User: The target is a bacterial MIP18 family-like domain-containing protein, and the binder is a nanobody.

Target sequence: MLDERTIERVKREIYDALRSVDDPELGVNLVDLGLIYGIQLTPDGFVTIRMTLTTPGCPMHESLADGVGAALAHIPELMGGEIELVWEPRWTPERLTPEGRRLLGLA

Starting nanobody: QVQLQESGGGLVQPGGSLRLSCAASGFTVRDHYMSWVRQAPGEGREWVSSIRPGSGETYYADSVKGRFTIARDNVKNTLYLLMDSLKSDDTAVYYCARLAMDGLRFRLSWGQGTQVTVSS

The two are predicted to dock like this:
């Protein structure tokens, strides 16, 4: 069972790993697009990634889920997880990080 | 039932070589993202290498690039880690891992590990 300090460290590692996962449509990573709304990790190693998409109803979520799973396979504390797609608050371009804006050619 | 059994570990001198095996049952190795992860005494687990399902694209941690090779054998349904130019820092228990995807959910299955010891 993971203690609270380990849970917080692993959550940061999960967040950082998501920078290696690109939105397949935009080619910019999920963190810099502002798509990650939250990460919850249970003491027994199961993660829930609360995230959204730039377009509601986008059919690309299977490819995205594969990319997320592969990125998290590098974090040995994990036993599994799921993506929880959420639509509130709705994504807007104001959620882009400065890096995300630059990668999309907006800054 | 998914099972992963690592073998091939042992004691080796610096500069030596080993081949680790991960015999899999209950699933087809080629169809899953497979990884090697290691844990040195007193340390957390460290990712070593992965191979993608289908295409077989491979990935390596910087600490092992050029020295280790991940491979799979579809006939034997077995994952391998070929380790060359071993260093004392490579001493660890090595685990085989399978990523299984089911829509938006995923599971990781771990083997029980095989010990690699690099010492003179």
């Amino acid at each position: 069972m993971l203690d609270e300090r380990t849970i917080e460290r692993v959550k940061r590692e999960i967040y950082d790993a998501l920078r290696s996962v690109d939105d397949p449509e935009l080619g910019v990573n999920l963190v810099d697009l502002g798509l990650i709304y939250g990460i919850q990790l249970t003491p027994d190693g199961f993660v829930t990634i609360r995230m959204t998409l730039t377009t509601p109803g986008c059919p690309m979520h299977e490819s995205l889920a594969d990319g997320v799973g592969a990125a998290l396979a590098h974090i040995p504390e994990l036993m599994g997880g799921e993506i929880e797609l959420v639509w509130e608050p709705r994504w807007t371009p104001e959620r882009l990080t400065p890096e995300g804006r630059r990668l999309l050619g907006l800054a | 039932q998914v099972q992963l059994q690592e073998s091939g570990g042992g004691l080796v001198q610096p500069g030596g070589s080993l081949r680790l095996s991960c015999a899999a049952s209950g699933f087809t190795v080629r169809d899953h993202y497979m990884s090697w992860v290691r844990q040195a005494p007193g340390e957390g687990r460290e990712w070593v290498s992965s191979i993608r399902p289908g295409s077989g694209e491979t990935y390596y941690a910087d600490s092992v690039k050029g020295r280790f090779t991940i491979a799979r054998d579809n006939v034997k349904n077995t994952l391998y880690l070929l380790m060359d130019s071993l260093k004392s820092d490579d001493t660890a228990v090595y685990y085989c891992a399978r990523l299984a995807m089911d829509g938006l959910r995923f599971r990781l299955s771990w083997g029980q590990g095989t010990q690699v010891t690099v010492s003179s």

What site does the nanobody cover?

Model: It covers a target helix that includes Ala65 to His74, the loop carrying Pro76 and Met79, and the strand from Gly80 to Leu85. The nanobody's CDR3 pairs with that strand through backbone hydrogen bonds, while its framework rests against the target's His74 and Pro76. Numbering is sequential along each chain, with no antibody scheme. All structures here are modeled, so every effect on binding is a prediction, not a measurement. Each mutant is compared with the parent, meaning the best design so far.

User: What does Y33L do in the nanobody's CDR1?

Model: Predicted affinity is about the same, so the parent stays. Tyr33 lies against the target's Ala70 and Ala73 and hydrogen-bonds to His74, whereas leucine only grazes Ala70. This suggests that the tyrosine's contacts add little overall.

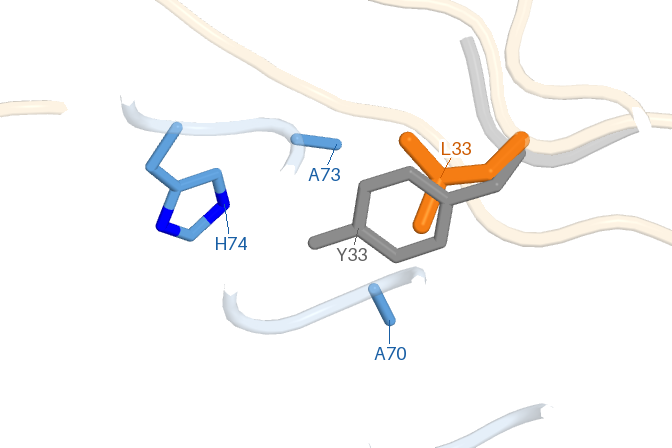
Y33L is shown near target Ala70, Ala73 and His74, with the old side chain gray, the new one orange and target residues blue. Only one of the repeated predictions is pictured each time, with dashes for its possible hydrogen bonds; the text counts only contacts that most of the models share.

User: What about Y33F/F106L?

Model: This mutant is predicted to bind far more weakly. In the parent, Phe106 of CDR3 covers the target's Gly69, Leu72, Gly80 and Gly81, between helix and strand. The mutant has no reliable placement on the target. Leucine may fill that glycine-lined space poorly, but position 33 also loses its hydroxyl, and the effects are not separated here.

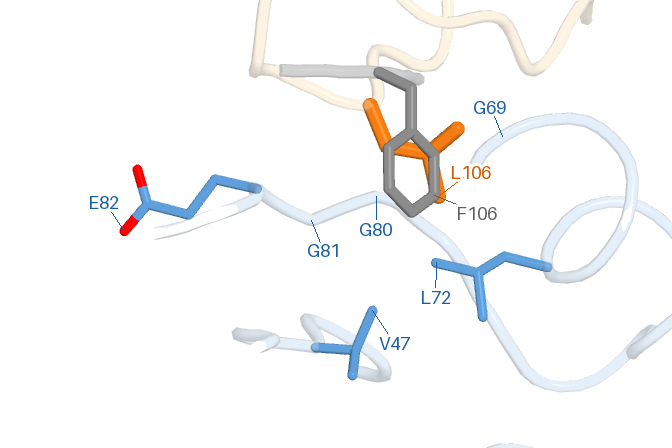
F106L is shown with target Gly69, Leu72, Gly80 and Gly81.

User: How does L104I in CDR3 fare?

Model: The predicted effect is neutral, and leucine stays. Both residues make a backbone hydrogen bond with the target's Ile83 and pack against it. Isoleucine trades contact with target Leu85 for Met60, apparently an even exchange of hydrophobic partners.

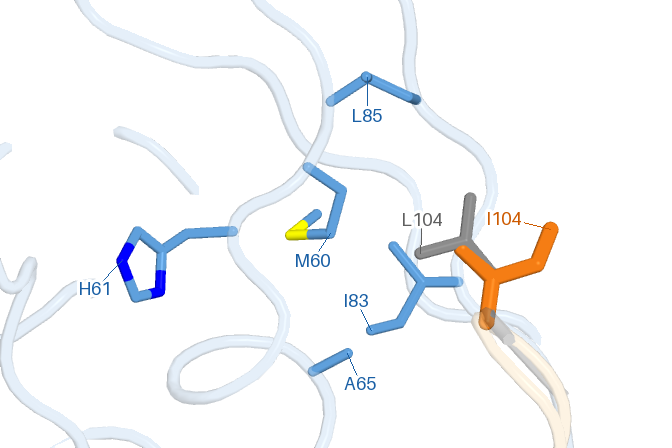
L104I is shown with target Met60, Ile83 and Leu85.

User: And S35F/L104K?

Model: Predicted affinity is much lower. Ser35 in CDR1 only brushes the target's Ala73, while Leu104 rests on target Ile83 and Leu85. No dependable pose emerges for the mutant. A ring at 35 might crowd its neighbors, or lysine might put a charge on a hydrophobic patch.

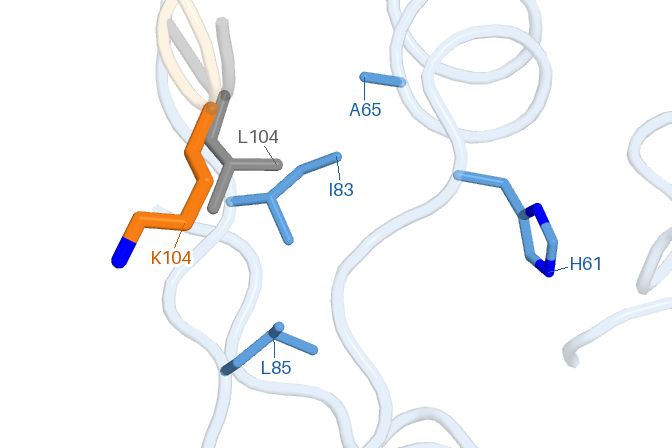
L104K is shown with target Ala65, Ile83 and Leu85.

User: What happens with H32Y?

Model: It is expected to bind about as well as the parent and is not kept. Neither histidine nor tyrosine at this CDR1 position keeps a lasting contact with the target, which fits the lack of change.

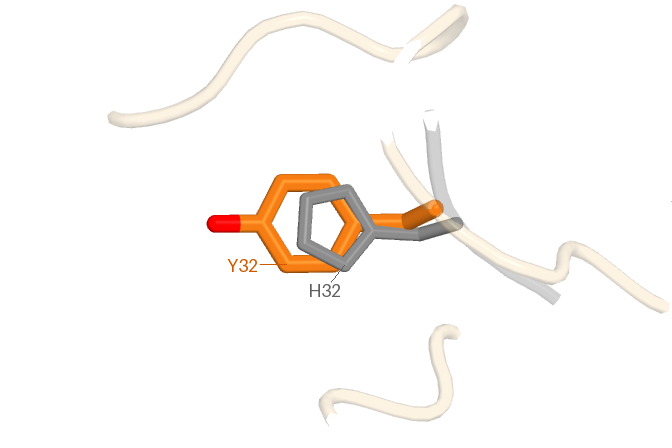
H32Y is shown with no target residue close enough to draw.

User: What does F106Y/L108M do?

Model: This mutant is predicted to bind more tightly and becomes the parent. Tyr106 keeps the backbone hydrogen bond to the target's Gly81 and adds a hydrogen bond to the backbone of Ala65. Its packing leaves target Gly80 but extends to Val68, Glu82 and Ile83. Also in CDR3, Met108 retains the backbone bond and packing with target Met79, while giving up leucine's contacts with Ala73 and Leu78. Elsewhere, binder Tyr59 meets target His74, and binder Arg105 leaves target Glu82. A tyrosine hydroxyl tying CDR3 to the helix is a plausible explanation, but neither substitution is tested alone.

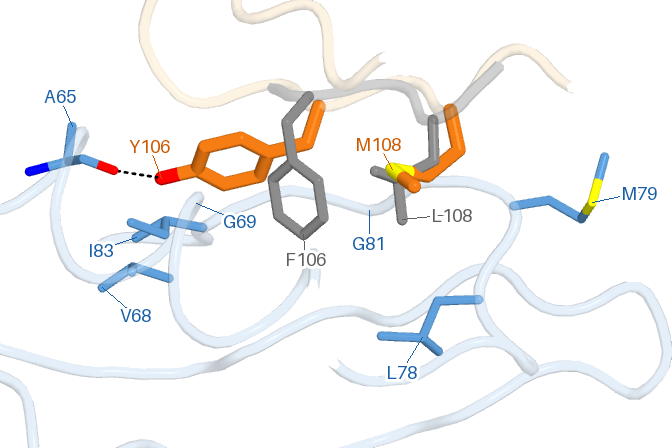
F106Y/L108M is shown with target Ala65, Val68, Met79, Gly81 and Ile83.

User: How about Y33F alone on this parent?

Model: Predicted affinity is essentially unchanged, so the parent stays. Phenylalanine still lies on the target's Ala70 and Ala73 but loses the packing and hydrogen bond with His74. That bond again looks dispensable, which points to F106L as the likelier problem in Y33F/F106L.

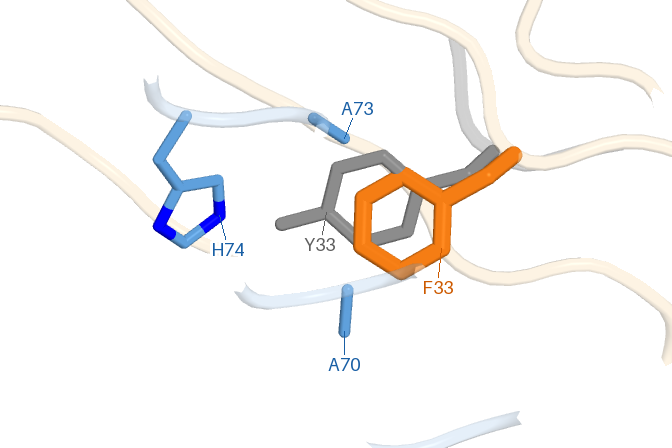
Y33F is shown with target Ala70, Ala73 and His74.

User: And Y106A?

Model: The predicted effect is negative. Alanine preserves the backbone bond to the target's Gly81 but loses the ring's packing and the bond to Ala65. Binder Met101 also moves from target Ala65 and Asp66 to Gly69. Backbone pairing alone seems unable to replace a side chain spanning helix and strand.

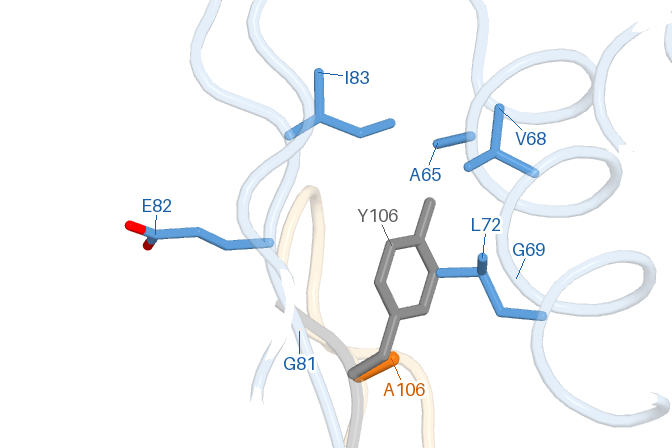
Y106A is shown with target Ala65, Val68, Gly69, Leu72 and Gly81.

User: What about S35W/L104Y?

Model: It is expected to be a far weaker binder. In this parent, Leu104 touches the target's Met60, Ile83 and Leu85, and Ser35 just reaches target Ala73. The mutant cannot be placed with confidence. Either large ring could be hard to accommodate, and the pair does not reveal which.

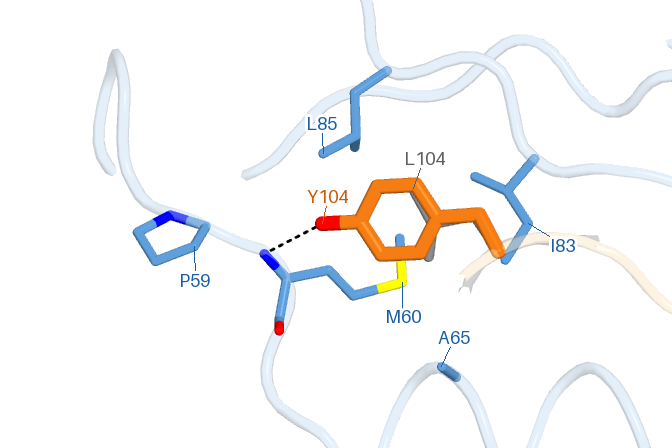
L104Y is shown with target Met60, Ile83 and Leu85.

User: How does Y33L/M108Y compare?

Model: Predicted affinity is far lower. Tyr108 still touches the target's Met79 but loses the backbone hydrogen bond to it, and Leu33 contacts only target Ala73. The nanobody shifts: its Val37, Trp47 and Leu99 leave target Pro76, His74 and Gly69, respectively, while its Arg52 and Met101 find new contacts. Since Y33L alone is neutral on the earlier parent, the likelier cause is a bulky ring at 108 disturbing the backbone pairing.

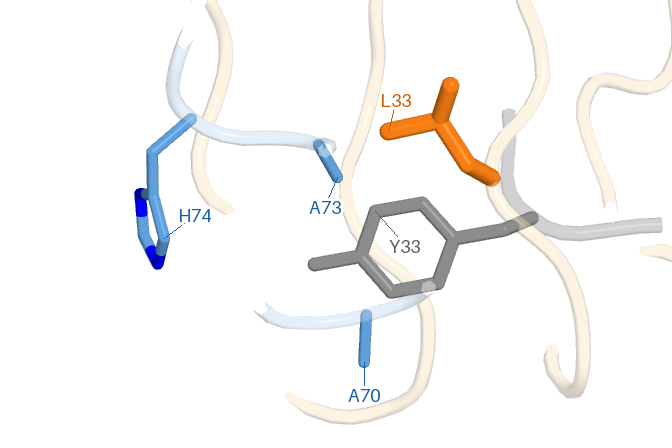
Y33L is shown with target Ala70, Ala73 and His74.

User: What does L104E/Y106N do?

Model: The predicted effect is strongly negative. The parent's Leu104 and Tyr106 cover a largely nonpolar target surface, including Leu72, Ile83 and Leu85. Charged glutamate and small, polar asparagine probably suit it poorly, though the mutant has no trustworthy pose to confirm this or divide the blame.

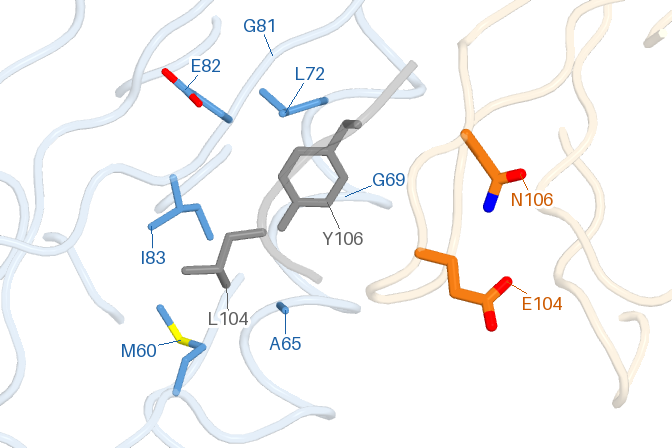
L104E/Y106N is laid onto the parent's pose near target Met60, Ala65, Leu72 and Ile83.

User: And Y33T?

Model: Predicted affinity is higher, and this mutant becomes the parent. Threonine only skims the target's Ala70 and Ala73 and has no bond to His74. Binder Arg52 gains contact with target Ala70, while binder Val37, Leu99 and Trp110 lose contacts with target Pro76, Ala73 and Met79, respectively. The contacts do not readily explain the gain. A short, branched side chain may leave room for Arg52, but simply removing the ring is not enough, given the neutral Y33L.

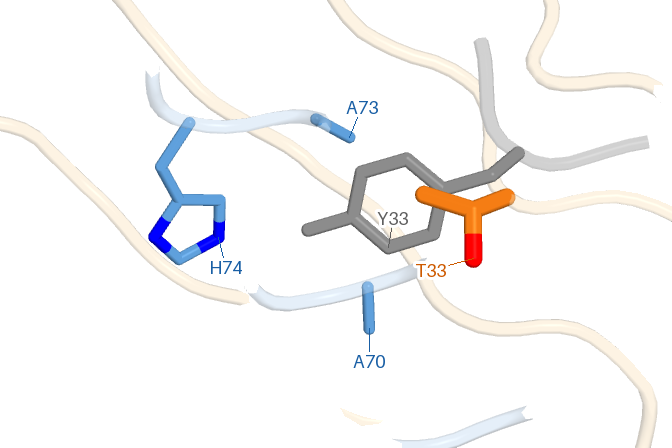
Y33T is shown with target Ala70, Ala73 and His74.

User: What happens with Y106K?

Model: The mutant is predicted to bind much more weakly. Tyr106 bridges the target's helix and strand, and with lysine there the model finds no convincing pose. A flexible, charged chain is probably a poor substitute for a flat ring against target Val68, Gly69 and Leu72.

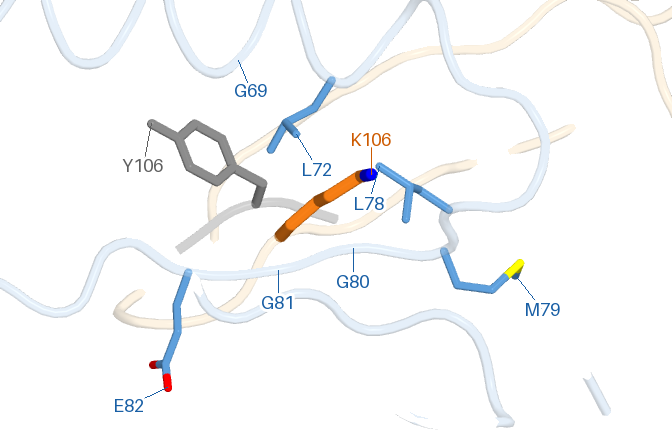
Y106K is laid onto the parent's pose near target Gly69, Leu72, Gly80 and Gly81.

User: How about R107N?

Model: A much weaker binder is expected. Arg107 in CDR3 lies against the target's Phe46, whereas asparagine makes no persistent target contact. Binder Val37 and Trp110 regain target Pro76 and Met79, without making up the loss. Arginine's long chain and flat, charged tip suit an aromatic partner, and asparagine is probably too short to reach.

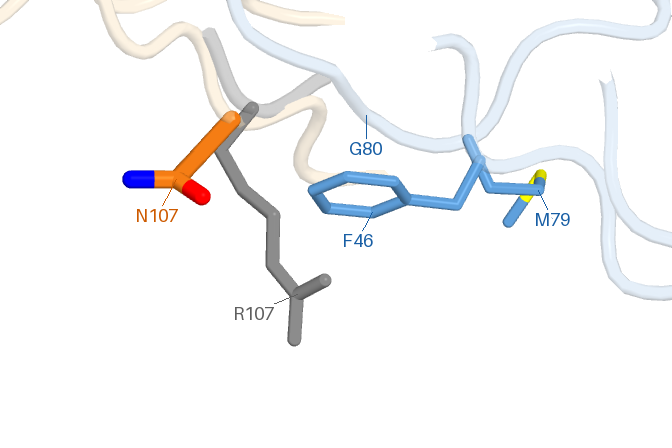
R107N is shown with target Phe46, Met79 and Gly80.

User: What about S35N/Y106Q?

Model: Predicted affinity is much lower. The mutant's placement is too uncertain to give new contacts. Glutamine can form hydrogen bonds but lacks the ring that Tyr106 lays on the target's Gly69 and Leu72. That fits the other losses at 106, although asparagine at binder position 35, near target Ala73, may contribute.

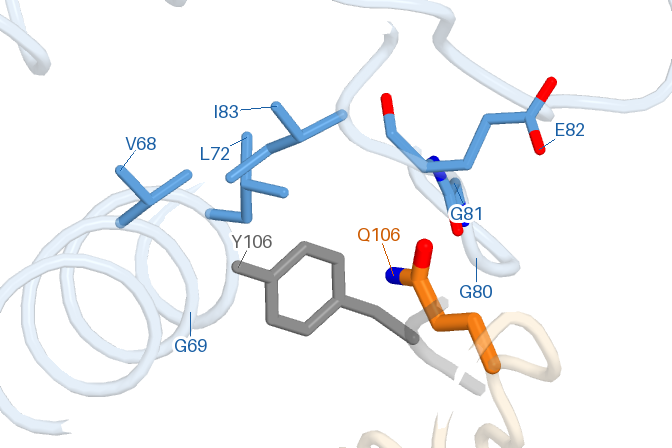
Y106Q is laid onto the parent's pose near target Val68, Gly69, Leu72 and Ile83.

User: What does P53V do?

Model: The predicted effect is positive, and the substitution is carried forward. Pro53 in CDR2 has no stable contact with the target, while valine packs against Asp66 on the target helix. The added contact may account for the gain, and replacing a rigid proline may also let the loop settle differently.

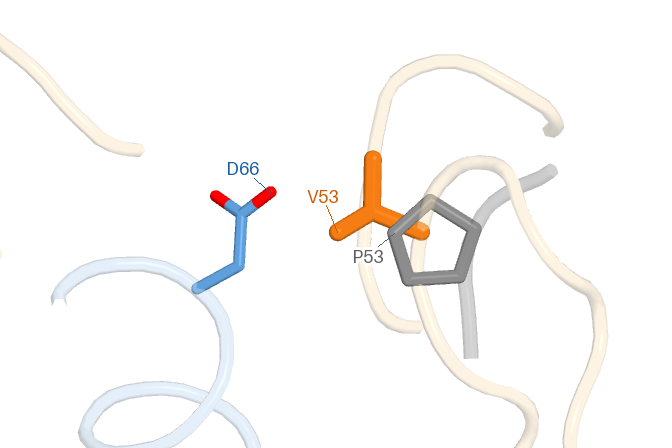
P53V is shown with target Asp66.

User: And M101F/Y106V?

Model: This mutant is predicted to bind far more weakly, so the parent stays. Met101 in CDR3 normally lies along the target's Ala65 and Asp66, and no reliable arrangement is found for the mutant. Valine lacks the reach and hydroxyl of Tyr106, and phenylalanine may fit the helix less easily than flexible methionine. Their separate effects are unknown.

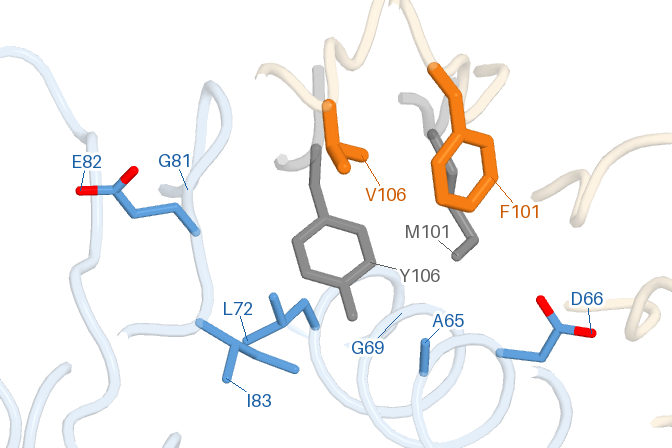
M101F/Y106V is laid onto the parent's pose near target Ala65, Asp66, Gly69 and Leu72.

User: Which design is best overall?

Model: The nanobody carrying Y33T/P53V/F106Y/L108M. Its predicted affinity is far higher than that of the starting design, and its interface is modeled with confidence.

Final sequence: QVQLQESGGGLVQPGGSLRLSCAASGFTVRDHTMSWVRQAPGEGREWVSSIRVGSGETYYADSVKGRFTIARDNVKNTLYLLMDSLKSDDTAVYYCARLAMDGLRYRMSWGQGTQVTVSS

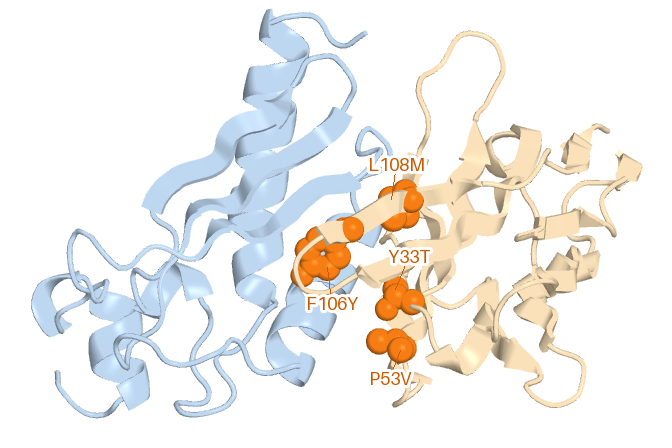
The whole final complex is shown with the target pale blue, the binder pale orange and side chains that differ from the start as orange spheres.

User: What does this target want from a binder?

Model: The predictions favor a CDR3 whose positions 104, 106 and 108 pair through their backbones with the target's Ile83, Gly81 and Met79. At 106 they favor tyrosine, which fills the space between helix and strand and bonds to the backbone of target Ala65. Leucine or isoleucine suits 104, and methionine suits 108, though its advantage over leucine is not isolated. Arginine is favored at 107, against target Phe46.

Around that core, the predictions prefer a small threonine at binder position 33 and valine at 53, beside target Asp66. In the final model, binder Arg52 bonds to the backbone of target Ser63, and binder Leu99 and Met101 line the helix. The binder's Trp47 and Tyr59 meet target His74, its Arg45 meets target Pro76, and its Trp110 meets target Met79.

The predictions disfavor a small or charged residue at 106 and shortening Arg107 to asparagine. On the less direct evidence of paired substitutions, they also argue against other nonaromatic residues at 106, charged or aromatic residues at 104, rings at 101 or 108, and larger replacements for Ser35.